Designing a minibinder for a DUF7143 protein from Pyricularia oryzae

How do you grip a surface that carries both kinds of charge? The site on this DUF7143 domain-containing protein from the rice blast fungus, Pyricularia oryzae, is mostly helical, with lysines and an arginine close to glutamates and aspartates. A side chain that attracts one residue may repel its neighbor, and any charge that gets buried needs a partner to make up for lost water.

The target sequence: MKFSIAAVVFGASSALASPLVERDLVERQAGAGACFVIGKTTLPKEVSDAAASIAPRVKCNAAVKTIDGVPDVIEGDVAFSKINFAESKQTPLAFALENFKTATPLASTDLKKFQAEADVYTATEAGIRSVGGNFAPIKIPKFFLAMQISRIQTAQGNPPKAPGQDIDHLRDKVLKNSPRESKALLDQVTQLATVRA

The starting binder, 77 residues long: MERLTDEQIEDEADEAYDQLYRRAIINALPPLGSPEGKRILAALKRALRRDPAAVREFFATHKGGPESLREFRRLIR

Predicted starting complex, target first:
């Protein structure tokens, strides 16, 4: 799919409908060339946009396979394989609550680490979806990480301004995606969402 | 052209809800549990049941503004 000279793909005239390229999945989804998008299943727009945004920040280690054969996604010192909820016997939300804890005071939390964790989770979700895999369980820790990031940013004096990135919205995303998680775990999420300092 | 399963509809409606704000199609994102949030989400699910390709095309092409809001309202009618 990749044109070895990416600028030529962008500058290729439509009159050069070459035998080498079908009008493949052109314009269908951003992020299709990312190393973690290993399949051809169409991604929802938000997922494909996120994949495209994340792709320049990550590397893939093809020697390590994760959920549904997705290669290990790495950003900085964070590898998905080291925080893979599916390797745990805990439920996805129980895993997230144990493994993605913020510091006290909340503002002292390492935001860049949380952002990298969210990036590798979001990239892995795109990979799972690209092969038609079962993406529902990964959405739980993904939205939990997003809520934690929003909490950290808010405590640092930089509440997210983008619509849908506020703490209460992201709390609701976690709850909505967790219909099979215990009430006790859902109550912990709700309690965390009230802790602003 | 296949119809989406109920689980696909739930997932795509969930993603589309956030895109309404991200693309400035609506000016405020109601809480998901509010009456308005529930109405918007239900309308997105109905639109996805009726014509998922139209919903996907709308979010692929619209960038916000009055025209996008009018077309969104048509989409979910």

At the start, the binder's first helix presents D11, D14 and D18 to a basic patch formed by the target's R129, K139, K173 and K176. Binder R22 pairs with target E46, and binder L32 reaches from a loop to rest on target H169, D172 and K173.

All structures and binding outcomes here come from computation, not experiment. Each candidate adds a few swaps to the baseline, meaning the best design so far, and is judged against it.

1. G33R and H62S leave the binder with stronger predicted binding. Loop residue G33 only grazes target D172, whereas R33 lies against it and forms a salt bridge, despite the like charge of target R171 nearby. Binder L29 also settles onto target P163. Position 62 has no lasting target contact before or after, so the new ion pair is the likelier cause, though it is not tested alone. Both swaps enter the baseline.

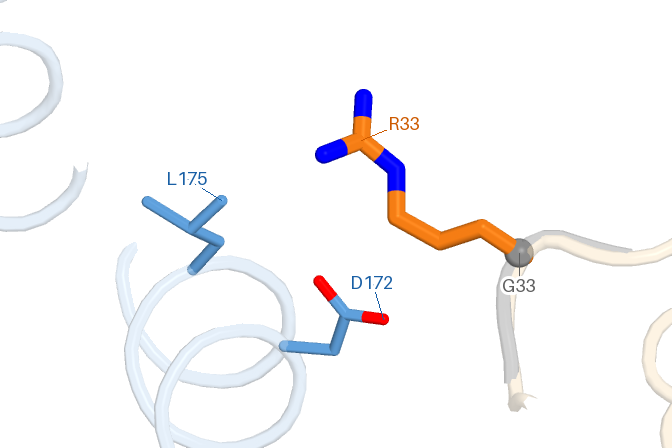
G33R beside target D172 and L175, with the old side chain in gray, the new one in orange and target residues in blue. Throughout, dashed lines are the polar contacts of just the one model drawn; the description keeps to bonds found in a majority of the models.

2. In the Y17F, K63D and E71D variant, predicted recognition of the target is poorer. Position 17, on the first helix, lies against target H169 with or without its hydroxyl, and positions 63 and 71 stay off the interface. The binder shifts on the target, but the contacts do not show which swap is responsible. The baseline stays.

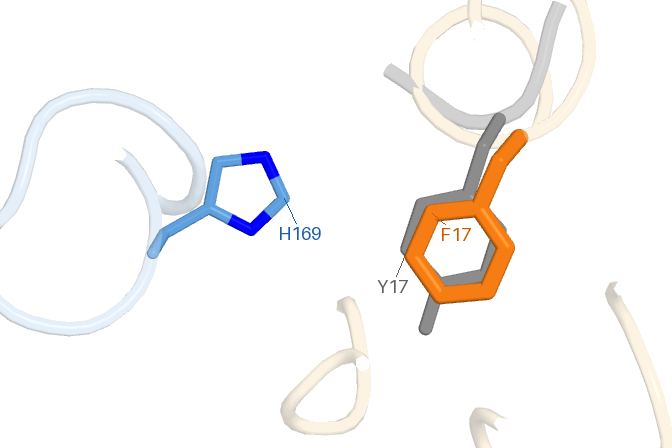
Y17F next to target H169.

3. A24G with L32F probably makes little difference to modelled binding. F32 keeps leucine's contacts with target H169, D172 and K173 and extends to K176, while loop position 24 remains out of contact. However, the pose moves, breaking the salt bridges from binder E10 to target K176 and from binder D14 to target K139. Gains and losses may cancel, and neither swap is kept.

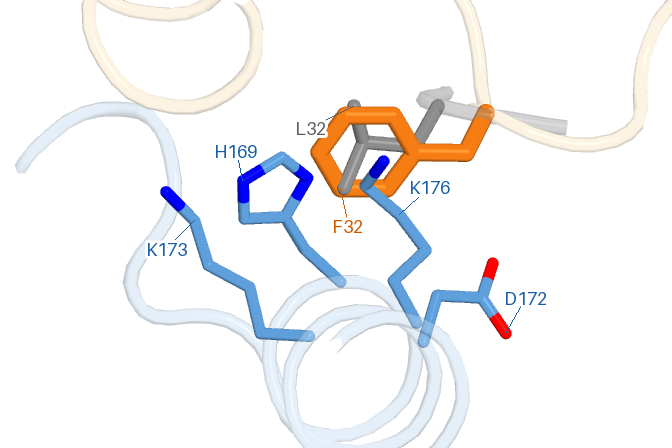
L32F among target H169, D172, K173 and K176.

4. For the D18N, Q19N and A53Y variant, predicted affinity falls sharply, and no reliable bound arrangement emerges. In the baseline, D18 hydrogen-bonds to target H169 and pairs with K173, while its helix neighbor Q19 hydrogen-bonds to target E46. Asparagine removes the charge at 18 and shortens the reach at 19. Either could matter, as could the bulky tyrosine in the third helix, where A53 makes no target contact. All are discarded.

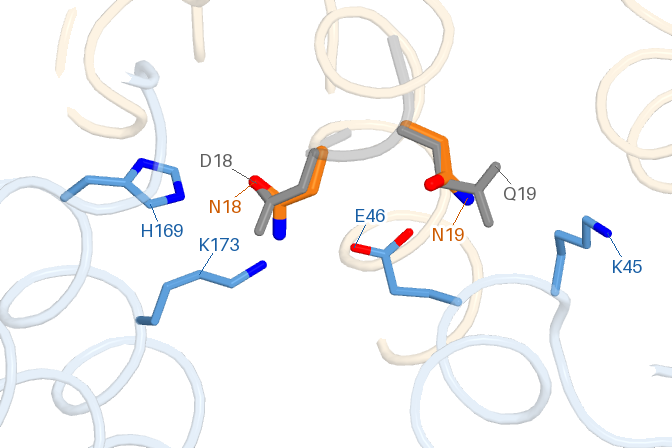
D18N and Q19N overlaid on the earlier pose, with target K45, E46, H169 and K173.

5. L41K, A60G and K63G leave a much weaker predicted binder, with no trustworthy pose. L41, in the second helix, rests against target K176, so a lysine there could set one positive charge against another. Positions 60 and 63 do not engage the target, but glycines could loosen the third helix and the following loop. The baseline is unchanged.

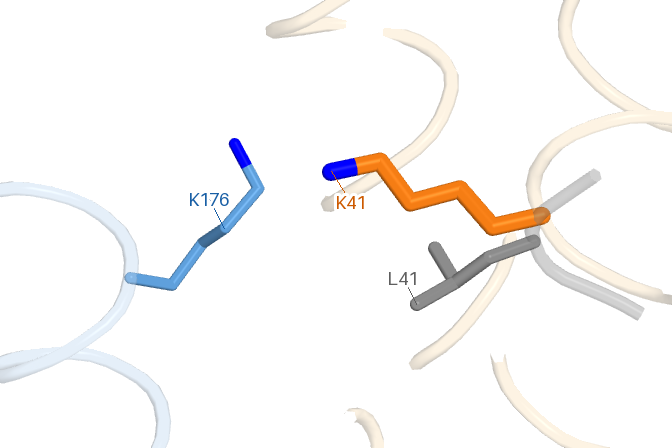
L41K near target K176.

6. In the E57L and A60V variant, modelled recognition is essentially intact. Both positions belong to the third helix, and neither holds a steady target contact before or after. The extra hydrophobic surface seems to find no partner, and the swaps are dropped.

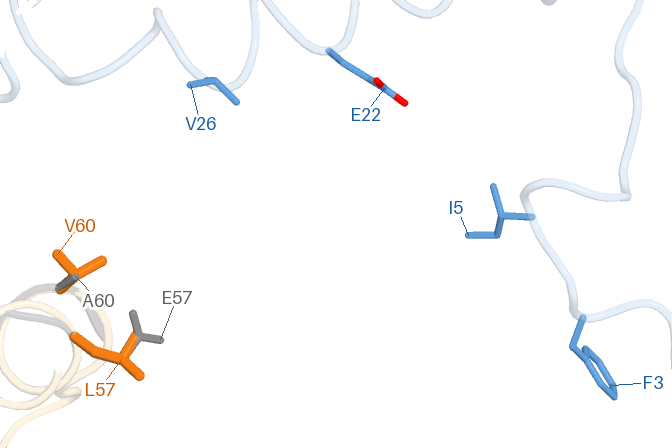
A60V and E57L, shown with target F3, I5, E22 and V26.

7. D14E, A54I and E71Y are predicted to impair binding severely, leaving no credible pose. D14 is a hub on the first helix: it forms salt bridges with target K139, K173 and K176 and hydrogen-bonds to N177 and the K173 backbone. Glutamate keeps the charge, but its extra methylene may carry the carboxylate out of place. The larger residues at 54 and 71, both previously off the interface, could also disturb the fold. None is retained.

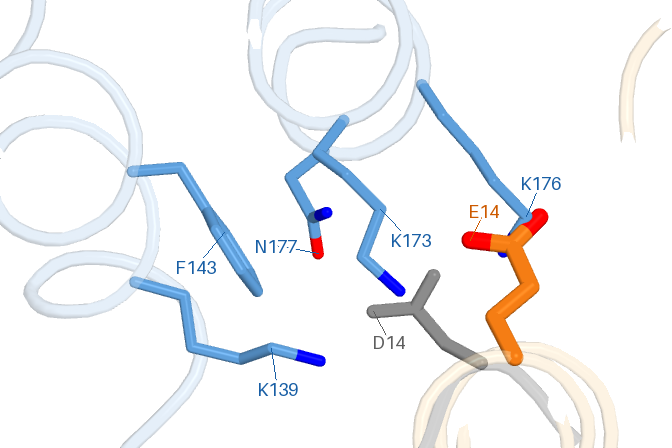
D14E overlaid on the earlier pose, with target K139, F143, K173, K176 and N177.

8. For the Y21L, L41Q and L69R variant, predicted affinity rises. L21, on the first helix, takes over tyrosine's nonpolar contact with target P163. Q41 only brushes target K176, and position 69 in the fourth helix stays clear of the target. Some contacts actually disappear, including binder E10's bridge to K176 and binder L29's contact with P163, so the interface offers no obvious explanation. All three swaps join the baseline.

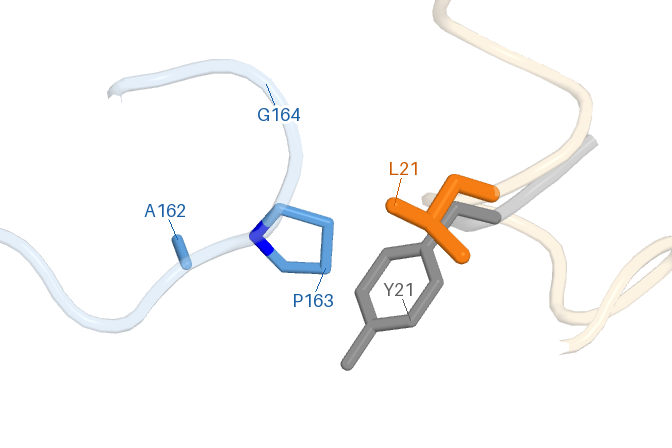
Y21L against target A162, P163 and G164.

9. D18Y, L32K and E67D leave the binder far weaker in the prediction, without a dependable pose. Tyrosine removes the carboxylate that serves target H169 and K173. Lysine at 32 replaces a hydrophobic contact with a positive charge close to that same K173, while position 67 starts outside the interface. This is another heavy loss with D18 replaced, although again other swaps accompany it. The baseline holds.

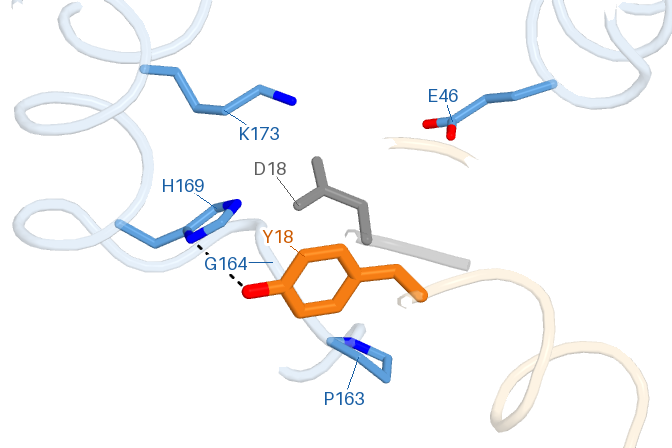
D18Y with target E46, P163, G164, H169 and K173.

10. In the R22Q, R23E and K63L variant, predicted recognition is much poorer. On the first helix, E23 turns a like-charge encounter with target K45 into a salt bridge, which looks attractive on paper. But Q22 gives up arginine's bridge to target E46 and makes only glancing contact, and position 63 still contributes none. The new pair apparently cannot offset what is lost, and the candidate is set aside.

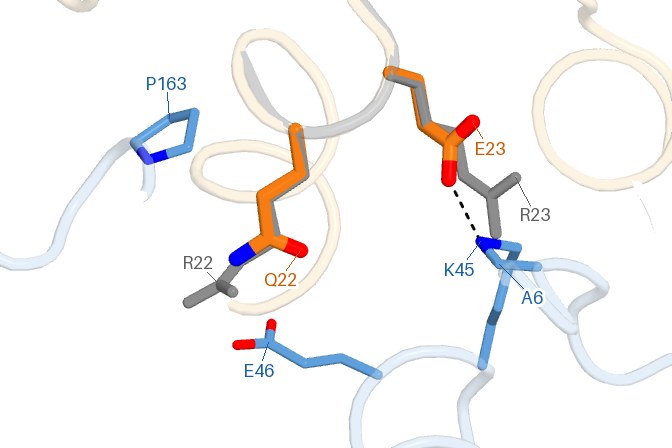
R22Q and R23E with target A6, K45, E46 and P163.

11. T5S with L32F probably impairs binding in the model. Position 5, near the binder's N-terminus, stays away from the target. F32 keeps target H169 and D172 and reaches K176, but lets go of K173. Binder E10 regains its bridge to K176, while binder D14 loses its links to K176 and N177. Disturbing that hub may be the cost, and neither swap goes forward.

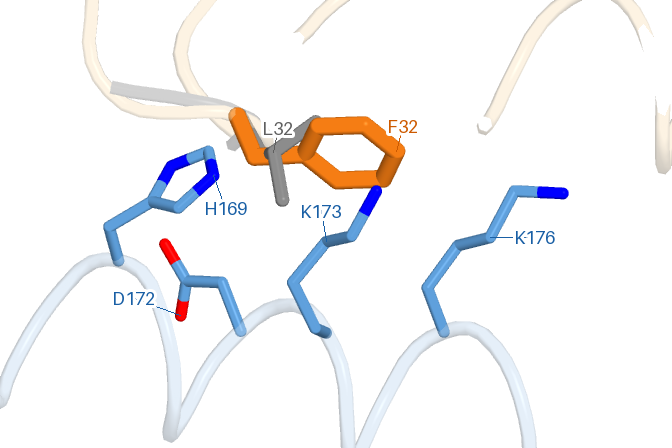
L32F with target H169, D172, K173 and K176.

12. For the R22Y, E57Q and K63E variant, predicted affinity falls. Y22 trades the salt bridge with target E46 for contact with target A7, and positions 57 and 63 remain off the interface. Both replacements of R22 lose this bridge and come with a decline, suggesting that E46 needs a positive partner. The baseline is kept.

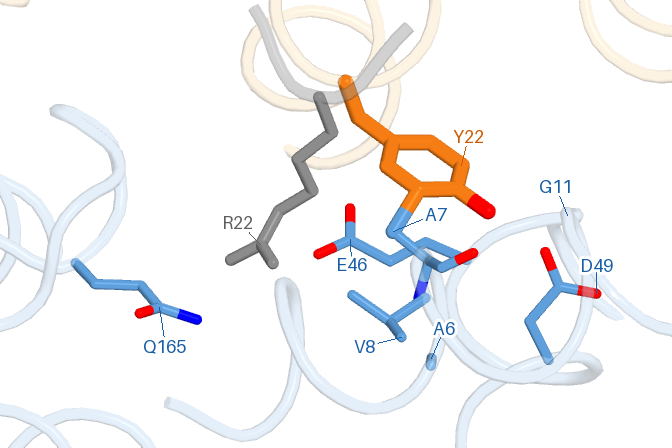
R22Y with target A6, A7, V8, G11, E46, D49 and Q165.

13. L29R, P31G and L32F leave a far stronger predicted binder. F32 now spans target H169, D172, K173 and K176. R29 gives up leucine's faint touch on H169, and position 31 has no steady contact either way. Binder E10 recovers its bridge to K176, and binder E15 settles against target P44 and V47. Since L32F brings no gain in candidates 3 and 11, the ring alone is an unlikely explanation; the altered loop may seat it better. All three swaps enter the baseline.

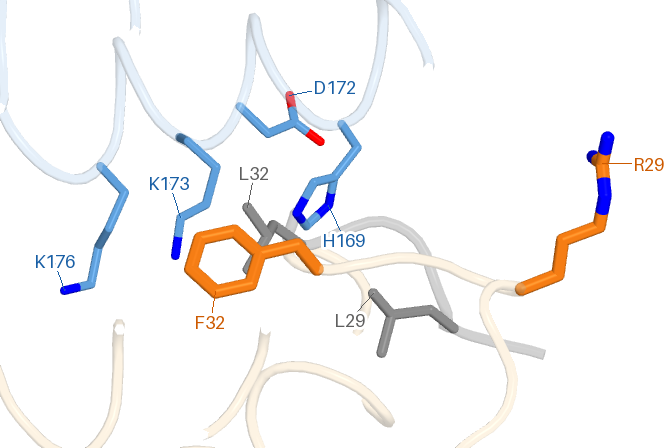
L32F and L29R, shown with target H169, D172, K173 and K176.

14. In the R23K and A24G variant, predicted recognition is better. R23 sits close to the like-charged target K45, while K23 scarcely meets it, which may ease repulsion. G24 makes no target contact, though it could relax the turn after the first helix, and binder L21 now reaches target H169 too. Both swaps are carried forward.

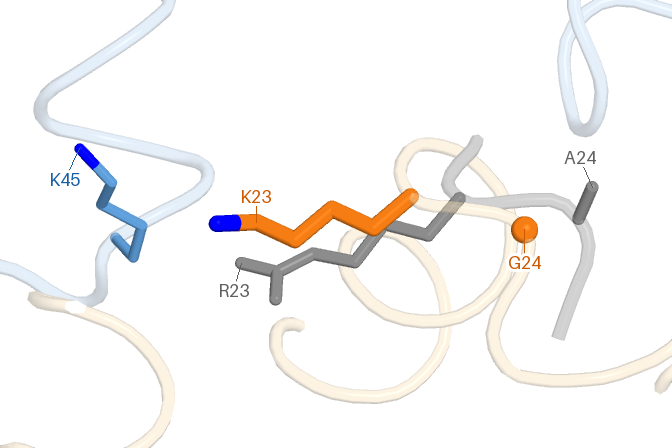
R23K and A24G near target K45.

15. E15D and F32S are predicted to impair binding. E15, on the first helix, lies against target P44 and V47 and forms salt bridges with R129 and K139. The shorter D15 loses these and sits beside the like-charged target E46. S32 hydrogen-bonds to target D172 but gives up the ring's broad contact. The pose shifts, and the links from binder E10 to target K176 and from binder Q19 to target E46 break. Either swap could be responsible, and both are dropped.

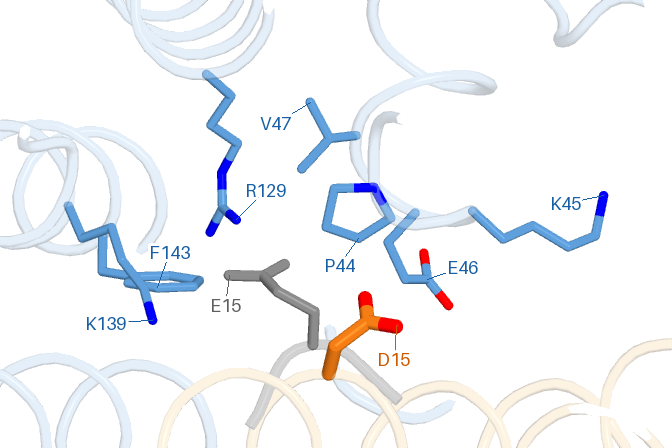
E15D with target P44, K45, E46, V47, R129, K139 and F143.

The best design overall is candidate 14, which has a confidently modelled interface and far better predicted binding than the start. It carries Y21L, R23K, A24G, L29R, P31G, L32F, G33R, L41Q, H62S and L69R.

Its sequence: MERLTDEQIEDEADEAYDQLLRKGIINARPGFRSPEGKRIQAALKRALRRDPAAVREFFATSKGGPESRREFRRLIR

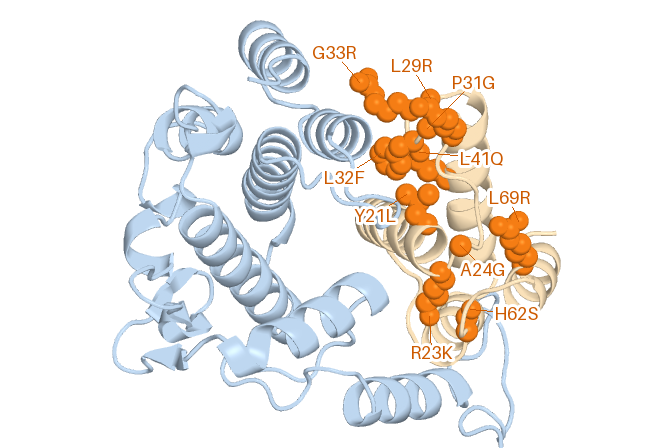
The final complex, with the target in pale blue, the binder in pale orange and the side chains that differ from the start as orange spheres.

So what does this target want? The predictions favor an acidic face on the binder's first helix: E10 for target K176, D11 and E15 for R129 and K139, D14 for K139, K173 and K176, and D18 for H169 and K173. Length seems to matter as well as charge, with aspartate preferred at 14 and glutamate at 15. Further along, binder Y17 and L21 supply contact surface for target H169 and P163, while Q19 and a positive R22 answer target E46.

In the loop, the predictions favor a large hydrophobic residue at 32, with phenylalanine doing best alongside R29 and G31, and an arginine at 33 against target D172 and L175. Binder R56 pairs with target E22 and binder F59 rests on target K45, though neither is varied here.

The changes to avoid, by these predictions, are removing the charge at binder position 18 or 22, resizing the acids at 14 or 15, putting lysine at 32 or 41 beside the target's own lysines, and shrinking 32 to serine. Every swap comes with companions, so these preferences remain inferences from groups of changes.